# Substitutions in an antibody Fv against a DUF4351 protein

The target was a DUF4351 domain-containing protein from unclassified Candidatus Kentron.

Target sequence: MMSQFARDITKTARQEALREGVQQGMQRGRQEGEAGLLLRQLSRRFHPLPDEITQRIHTADPNTIETWADRILDAKSLDEVFWE

Starting Fv, numbered sequentially along each chain: VH: QVQLPESGPRLVKPSETLSLTCSVSGESISSGLSVWTWIRQHPGKGLEWIGNIFSAGRAEYSPSLKTRLTISIDTSKNQFYLRLNSATAADTAVYYCARIALMFPSPSGLHFGMDVWGQGTTVTVSS VL: DIVMTQSPLSLPVTPGEPASISCRSSQSLLNSSGNNRLDWYLQKPGQSPQLLIYLVSNRLSGVPDRFSGSGSGTYFTLKISRVEAEDVGVYYCMQRLQRPPTFGQGTKVEIK

Modelled complex:
């Protein structure tokens, strides 16, 4: 639903405060959920996590969080997850 | 304050192995917060990336040097190393180690570039 | 490899006047997250290189605000609004979109 919603926004360039507010709220909720899951996965593999990682992940955009999540399975150390 | 002195400034004979040590202070190289890098500077070509090493020991190498190059790490000594086999005059350069910090607050990104550099060490490959 | 081309290669300046250095890449430096992976370094005489600006326009802590970076895609600019004597040295752009990361040839800034 969320990715389909984002892809279908080309219908109009109209700026509606309500529509933008709902989309921003959904994006924020998804970002927070993804950050929490990533932190749990990192903690399981690389315990203990430095505090800096918690702060950085909470401020990262969803595409960045998804990139890091994809790397967790192959990374042998914490730095490999965040390396580009 | 992180410091990265290089050691082993050397005259190296052709065909021998160029070996350098980067001694890291002010940060643990096993923290996973940084990636550790070798760069060299040729008199006529400027700056060239040699390779990186991660705390678990995996390294990435410049394709042009890969067949002669080994980068290794010793987390107990807080050091990482460069070995370049079969040296030629083209390997004459100033060699730097550098840090790429991955995880500190940044307005726009995942990591900085090479934000801390060693002082550099000159290696001359000559008979 | 991505080729980085700087212009000019030599830039004599008068203190107090502006300076501008351009950097062109052989392909776009924009990544999937919307960041152009381009950094600027300064090597002052007798010193190691130092990072000035990362990801096009972000000044590293301690870098004076007279330095600014801009650009997108394949063309990037470093500007110094009012050159000071301490700004002399060789400026390098570097791409870190693809490995190997690659540097421009350098622009030597000197007082005339």
């Amino acid at each position: 639903m969320m990715s389909q919603f984002a892809r279908d926004i080309t219908k109009t360039a109209r700026q509606e405060a309500l529509r933008e507010g709902v989309q921003q709220g959904m994006q924020r909720g998804r970002q927070e959920g993804e950050a929490g899951l990533l932190l749990r996965q990192l903690s399981r593999r690389f315990h203990p996590l430095p505090d800096e990682i918690t702060q950085r992940i909470h401020t990262a955009d969803p595409n960045t969080i998804e990139t890091w999540a994809d790397r967790i399975l192959d990374a042998k150390s914490l730095d490999e997850v965040f390396w580009e | 304050q992180v410091q990265l002195p290089e050691s082993g400034p050397r005259l190296v004979k052709p065909s021998e192995t160029l070996s350098l040590t980067c001694s890291v202070s002010g940060e643990s190289i096993s923290s996973g917060l940084s990636v550790w890098t070798w760069i060299r500077q040729h008199p006529g070509k400027g700056l060239e990336w040699i390779g990186n090493i991660f705390s678990a020991g995996r390294a990435e190498y410049s394709p042009s040097l890969k067949t002669r190059l080994t980068i290794s790490i010793d987390t107990s000594k807080n050091q990482f190393y460069l070995r370049l086999n079969s040296a030629t005059a083209a390997d004459t350069a100033v060699y730097y180690c550098a840090r790429i910090a991955l995880m500190f607050p940044s307005p726009s990104g995942l990591h900085f570039g090479m934000d801390v550099w060693g002082q550099g060490t000159t290696v001359t490959v000559s008979s | 490899d991505i080729v980085m081309t700087q212009s000019p290669l030599s830039l004599p300046v008068t203190p107090g006047e502006p300076a501008s250095i351009s950097c062109r890449s052989s392909q776009s430096l924009l990544n999937s997250s919307g960041n152009n992976r381009l950094d600027w370094y300064l090597q002052k005489p007798g010193q190691s290189p130092q990072l000035l600006i990362y990801l096009v326009s972000n000044r590293l802590s301690g870098v004076p605000d007279r330095f600014s970076g801009s650009g997108s895609g394949t063309y990037f600019t470093l500007k110094i609004s009012r050159v000071e004597a301490e700004d002399v040295g060789v400026y390098y752009c570097m791409q870190r979109l693809q490995r190997p990361p690659t540097f421009g040839q350098g622009t030597k800034v000197e007082i005339k």

Every structure and binding outcome here was computed, and none was measured.

1. The first step combined heavy-chain N52M and A56E in CDR-H2, where N52 grazed target W83 and A56 rested against target K76. By the model, the variant was far less likely to bind, and the starting design remained the baseline. No reliable pose emerged, so contacts could not explain the loss, and neither substitution could be blamed alone.

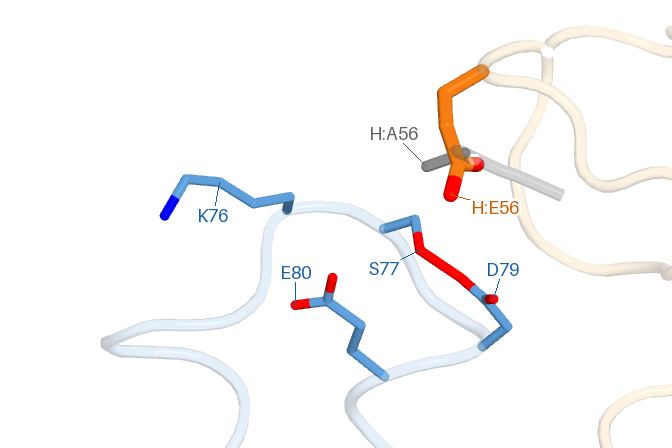
Heavy-chain A56E near target K76, S77, D79 and E80, with the old side chain gray, the new one orange and target residues blue. Each close-up shows one of several predicted models, with close polar atoms joined by dashes; some don't hold up in repeat predictions, and the text doesn't count them.

2. Heavy-chain L110D put a negative charge in CDR-H3, replacing a leucine that only brushed target R56 and E84. The substitution was predicted to be harmless but no help, and it was not kept. The aspartate stayed just as peripheral. Elsewhere, light-chain R37 lost its salt bridge to target E84, perhaps offset by new hydrogen bonds from heavy-chain H111 to the target E84 backbone and from light-chain S33 to target T64.

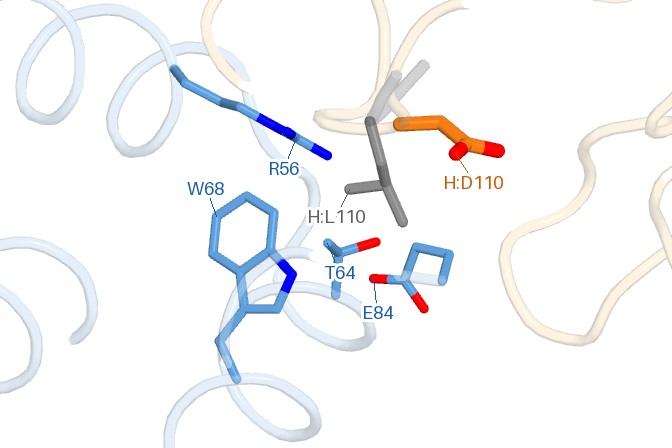
Heavy-chain L110D with target R56, T64, W68 and E84.

3. Heavy-chain A56R, M103E, L110F and F112M came together. A56 lay against target K76, M103 and L110 skimmed target R56, L110 also neared target E84, and F112 had no consistent partner. This set was predicted to diminish binding sharply and was dropped. The variant could not be placed with confidence, leaving the cause unresolved.

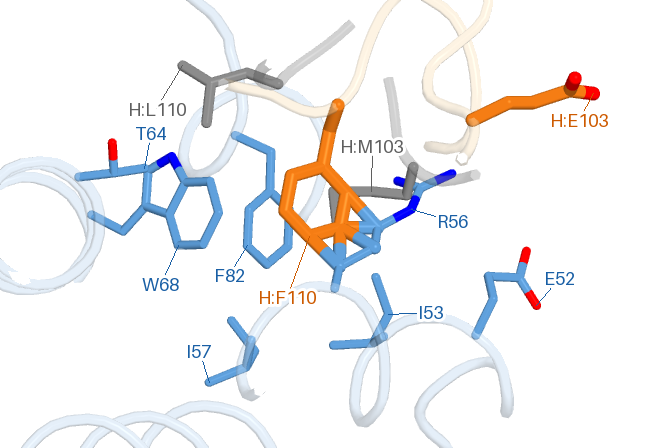
Heavy-chain L110F and M103E near target E52, I53, R56, W68 and F82.

4. Heavy-chain L102Y replaced a CDR-H3 leucine that leaned on target D79 and F82. The result was expected to be a weaker binder, so the baseline stood. There was no dependable pose to inspect, but a larger, rigid ring with a hydroxyl may have fitted poorly in the leucine's space.

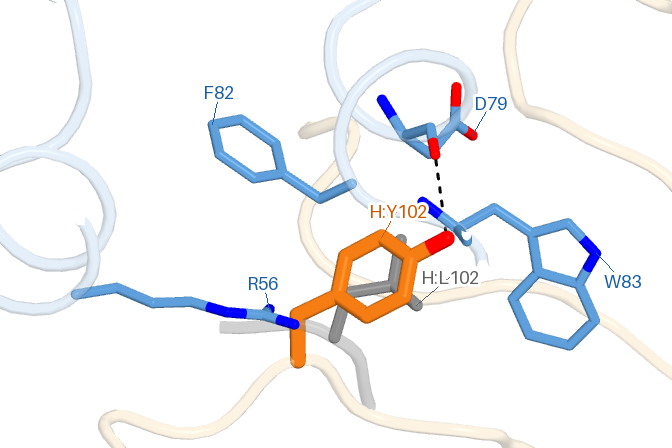
Heavy-chain L102Y with target R56, D79, F82 and W83.

5. This step joined heavy-chain G32H, L33K and M103D with light-chain S33T. Heavy-chain L33 sat against target P50, while G32 grazed target L78 and D79 and M103 grazed target R56; light-chain S33 just reached target T64. The combination was predicted to destabilize the complex severely and was discarded. No trustworthy pose resulted. Trading nonpolar side chains for charged ones may have contributed, although no substitution was isolated.

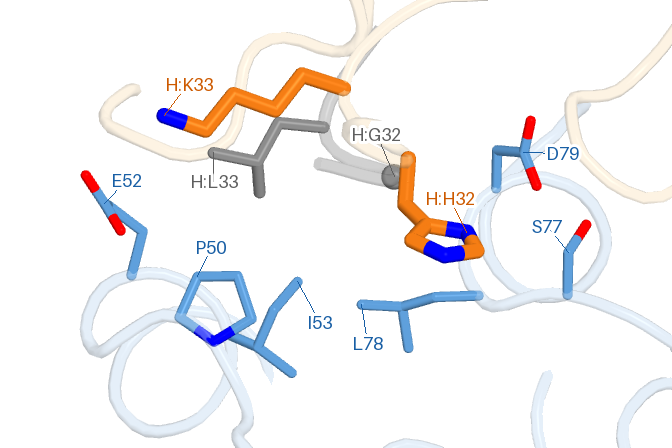
Heavy-chain G32H and L33K near target P50, I53, L78 and D79.

6. Heavy-chain S34D and I100N changed a CDR-H1 serine at the fringe of target D79 and a CDR-H3 isoleucine resting on target W83. The pair was predicted to boost binding and became the baseline. Both new residues kept their predecessors' contacts. Elsewhere in the heavy chain, L33 met target L78, V35 met target D79, and the S106 backbone hydrogen-bonded to target R56, while L102 left target D79. This suggested that the loops had settled differently on the target.

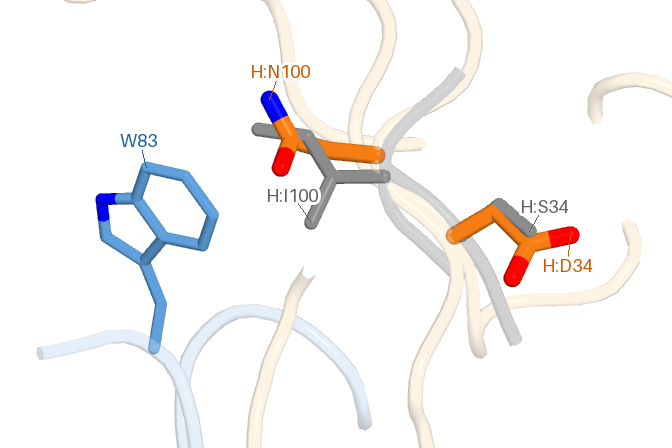
Heavy-chain I100N and S34D with target W83, the old binder superimposed on the new pose.

7. Heavy-chain D34S restored serine where the aspartate had lightly touched target D79. By the model, this design was more likely to bind, and it became the baseline. Serine made equally little contact, and heavy-chain L33 lost target L78. Removing a negative charge near target D79 may have eased repulsion. The design now differed from the start only by heavy-chain I100N, which isolated that substitution as helpful in the predictions.

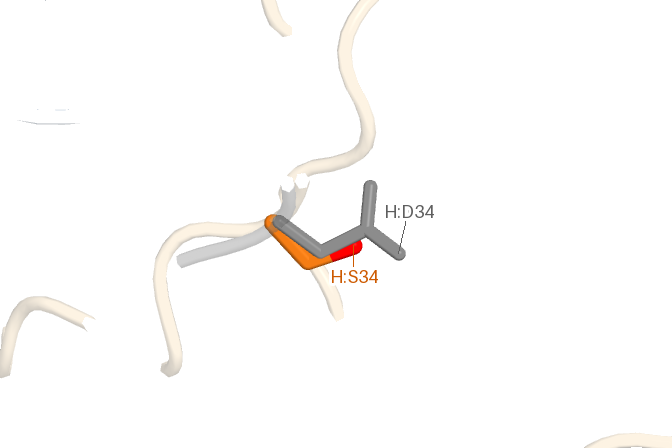
Heavy-chain D34S, with no target residue near enough to be drawn.

8. Heavy-chain G32I, F54Y and G109V were combined with light-chain R96F. In the baseline, the backbones of heavy-chain G32 and G109 hydrogen-bonded to the target D79 backbone and to target R56, respectively. Heavy-chain F54 covered target D79, E80 and W83, and light-chain R96 also lay against that tryptophan. The variant was expected to be a much weaker binder and was rejected. It had no reliable pose. Branched side chains may have distorted the backbone at the glycine positions, but the other substitutions could also have been responsible.

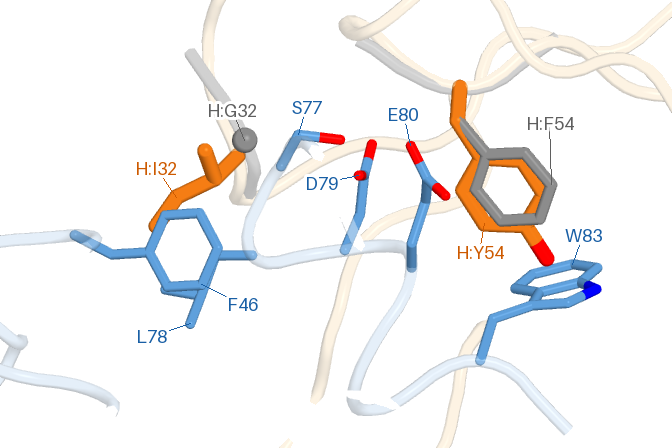
Heavy-chain F54Y and G32I near target L78, D79, E80 and W83, the variant superimposed on the earlier design's pose.

9. Heavy-chain E60A and light-chain R96Y both altered neighbors of target W83: the glutamate hydrogen-bonded to it, and the arginine lay alongside it. Together they were predicted to be very harmful, and neither was kept. The tyrosine still contacted target W83, but the alanine had no steady partner, and light-chain R37 and R99 lost contacts with target E84. Losing the acceptor for the tryptophan's ring NH was a plausible cause, though it was not tested alone.

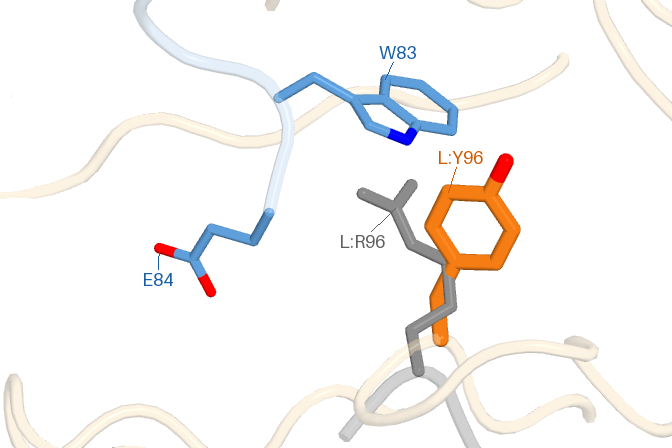
Light-chain R96Y with target W83 and E84.

10. Heavy-chain S108K and L110I came with light-chain S33T and P101F. Heavy-chain S108 skimmed target R56 and T59, and L110 by now nestled against target R56, W68 and F82. Light-chain S33 hydrogen-bonded to target D61 and T64, while light-chain P101 made no lasting contact. The set was predicted to stabilize the complex and became the baseline. Heavy-chain I110 additionally reached target I53, the heavy-chain K108 backbone bonded to target R56, and light-chain F101 met target W83. Light-chain T33 lacked the serine's hydrogen bonds, and heavy-chain L102 left target I53. Better nonpolar packing may have outweighed these losses, but the credit belonged to the set.

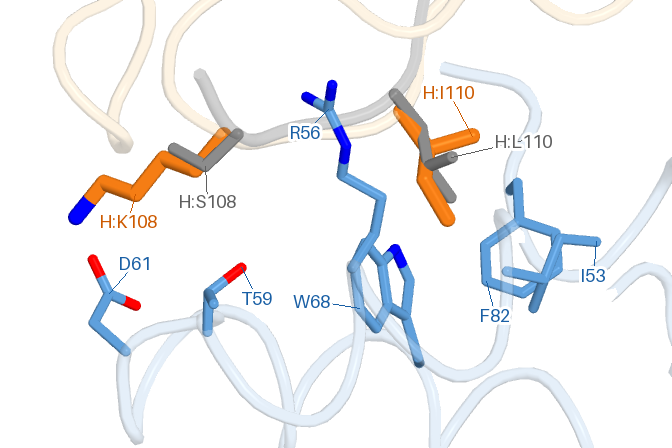
Heavy-chain L110I and S108K near target I53, R56, T59, W68 and F82.

11. Heavy-chain F104Y and F112I changed both CDR-H3 phenylalanines. F104 lay across target E52, I53 and R56, also bonding to that arginine through its backbone, and F112 now fitted against target D79, F82 and W83. The model made this variant far less likely to bind, so the baseline held. Neither new residue kept a steady contact, and heavy-chain P105 and K108 lost their backbone bonds to target R56. New packing by heavy-chain L33 and L102 apparently could not compensate. One or both phenylalanines probably anchored the loop.

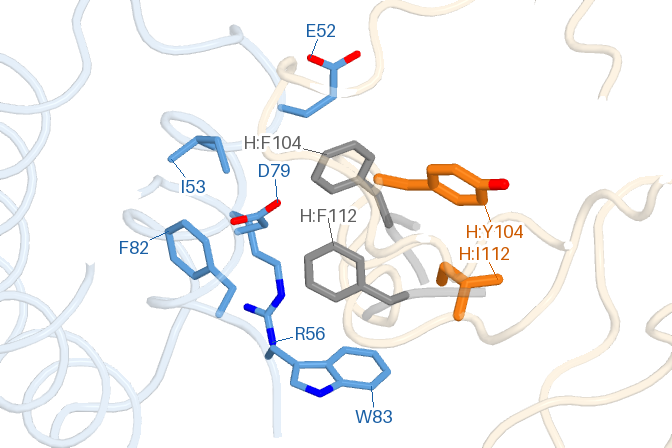
Heavy-chain F104Y and F112I with target E52, I53, R56, D79, F82 and W83.

12. Heavy-chain I110T placed a smaller, polar residue where isoleucine contacted target I53, R56, W68 and F82. It was predicted to diminish binding and was not adopted. Threonine retained target W68 and F82 and hydrogen-bonded to the latter's backbone, but no longer packed against target I53 or R56. Heavy-chain P105 and K108 again lost their bonds to target R56. Nonpolar bulk seemed to matter once this position was well packed, which it had not been when aspartate was tolerated in step 2.

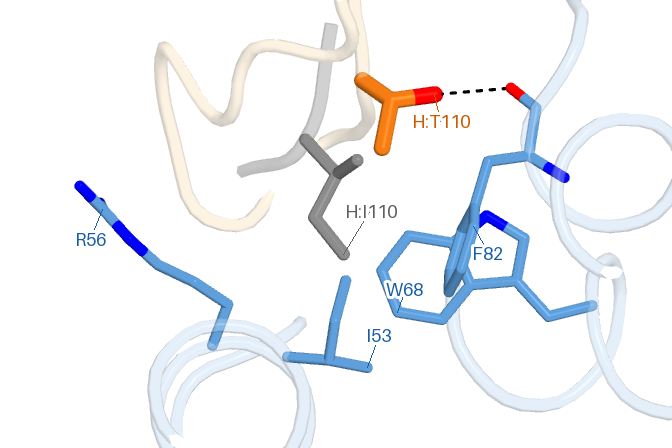
Heavy-chain I110T with target I53, R56, W68 and F82.

13. Heavy-chain R58H replaced a CDR-H2 arginine that formed a salt bridge with target E80. The variant was about as likely to bind, by the model, and the baseline kept arginine. Histidine scarcely reached the glutamate, suggesting that the bridge contributed little, as often happens when water competes for the charges.

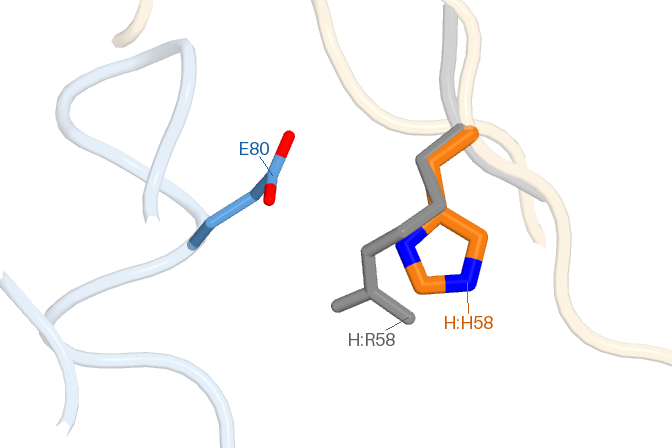
Heavy-chain R58H with target E80.

14. Heavy-chain V35M lengthened a CDR-H1 side chain tucked against target D79 and W83. The substitution was predicted to destabilize the complex greatly, and valine stayed. No credible pose remained to show why, but methionine may have been too long for a tightly enclosed site.

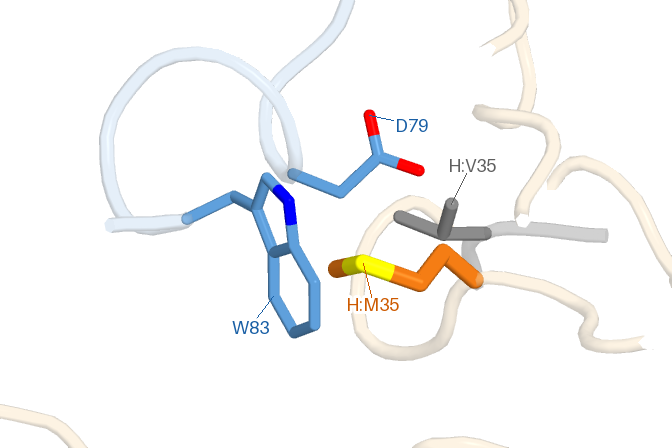
Heavy-chain V35M with target D79 and W83.

15. Light-chain T33Q replaced a CDR-L1 threonine that grazed target T64. The variant was expected to be neither a stronger nor a weaker binder and was not carried forward. Glutamine rested more fully against target T64, while target E84 lost its hydrogen bond to light-chain N31 and its salt bridge to light-chain R37. These changes may have canceled, or each may have mattered little.

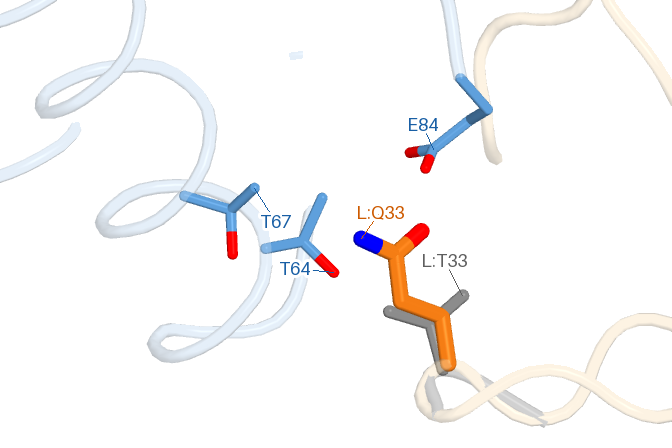
Light-chain T33Q with target T64, T67 and E84.

The best design was the baseline from step 10, carrying heavy-chain I100N, S108K and L110I with light-chain S33T and P101F. It had a confidently modeled interface and was expected to be a much stronger binder than the start.

Final sequence: VH: QVQLPESGPRLVKPSETLSLTCSVSGESISSGLSVWTWIRQHPGKGLEWIGNIFSAGRAEYSPSLKTRLTISIDTSKNQFYLRLNSATAADTAVYYCARNALMFPSPKGIHFGMDVWGQGTTVTVSS VL: DIVMTQSPLSLPVTPGEPASISCRSSQSLLNSTGNNRLDWYLQKPGQSPQLLIYLVSNRLSGVPDRFSGSGSGTYFTLKISRVEAEDVGVYYCMQRLQRPFTFGQGTKVEIK

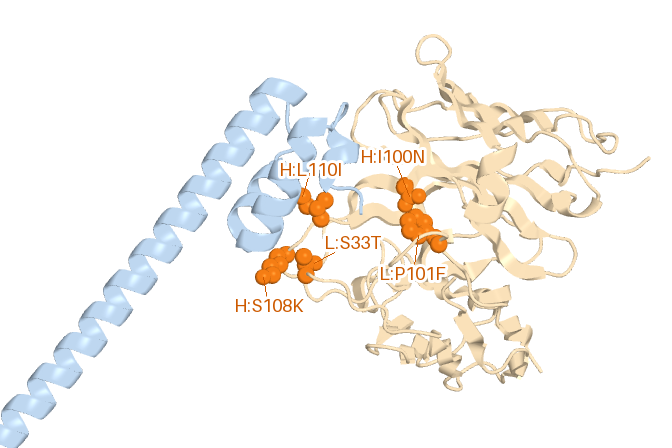
The whole final complex, with the target pale blue, the binder pale orange and side chains that differ from the start as orange spheres.

The predictions favored a binder that closely surrounded target W83. That meant compact heavy-chain V35 and N100, a hydrogen-bond acceptor at heavy-chain E60, and aromatic rings at heavy-chain F54 and F112 and light-chain F101, with the clearest evidence for the compact residues. They also favored a CDR-H3 that laid nonpolar F104 and I110 against the target surface around I53 and R56 while offering backbone hydrogen bonds to that arginine. Salt bridges to target E80 and E84 appeared more dispensable, and light-chain position 33 accepted different polar residues.

In the heavy chain, the predictions argued against aspartate at 34, methionine at 35, tyrosine at 102 and threonine at a well-packed 110. Replacing heavy-chain G32, G109, E60, F104 or F112 also looked risky, although those positions were changed only in combinations.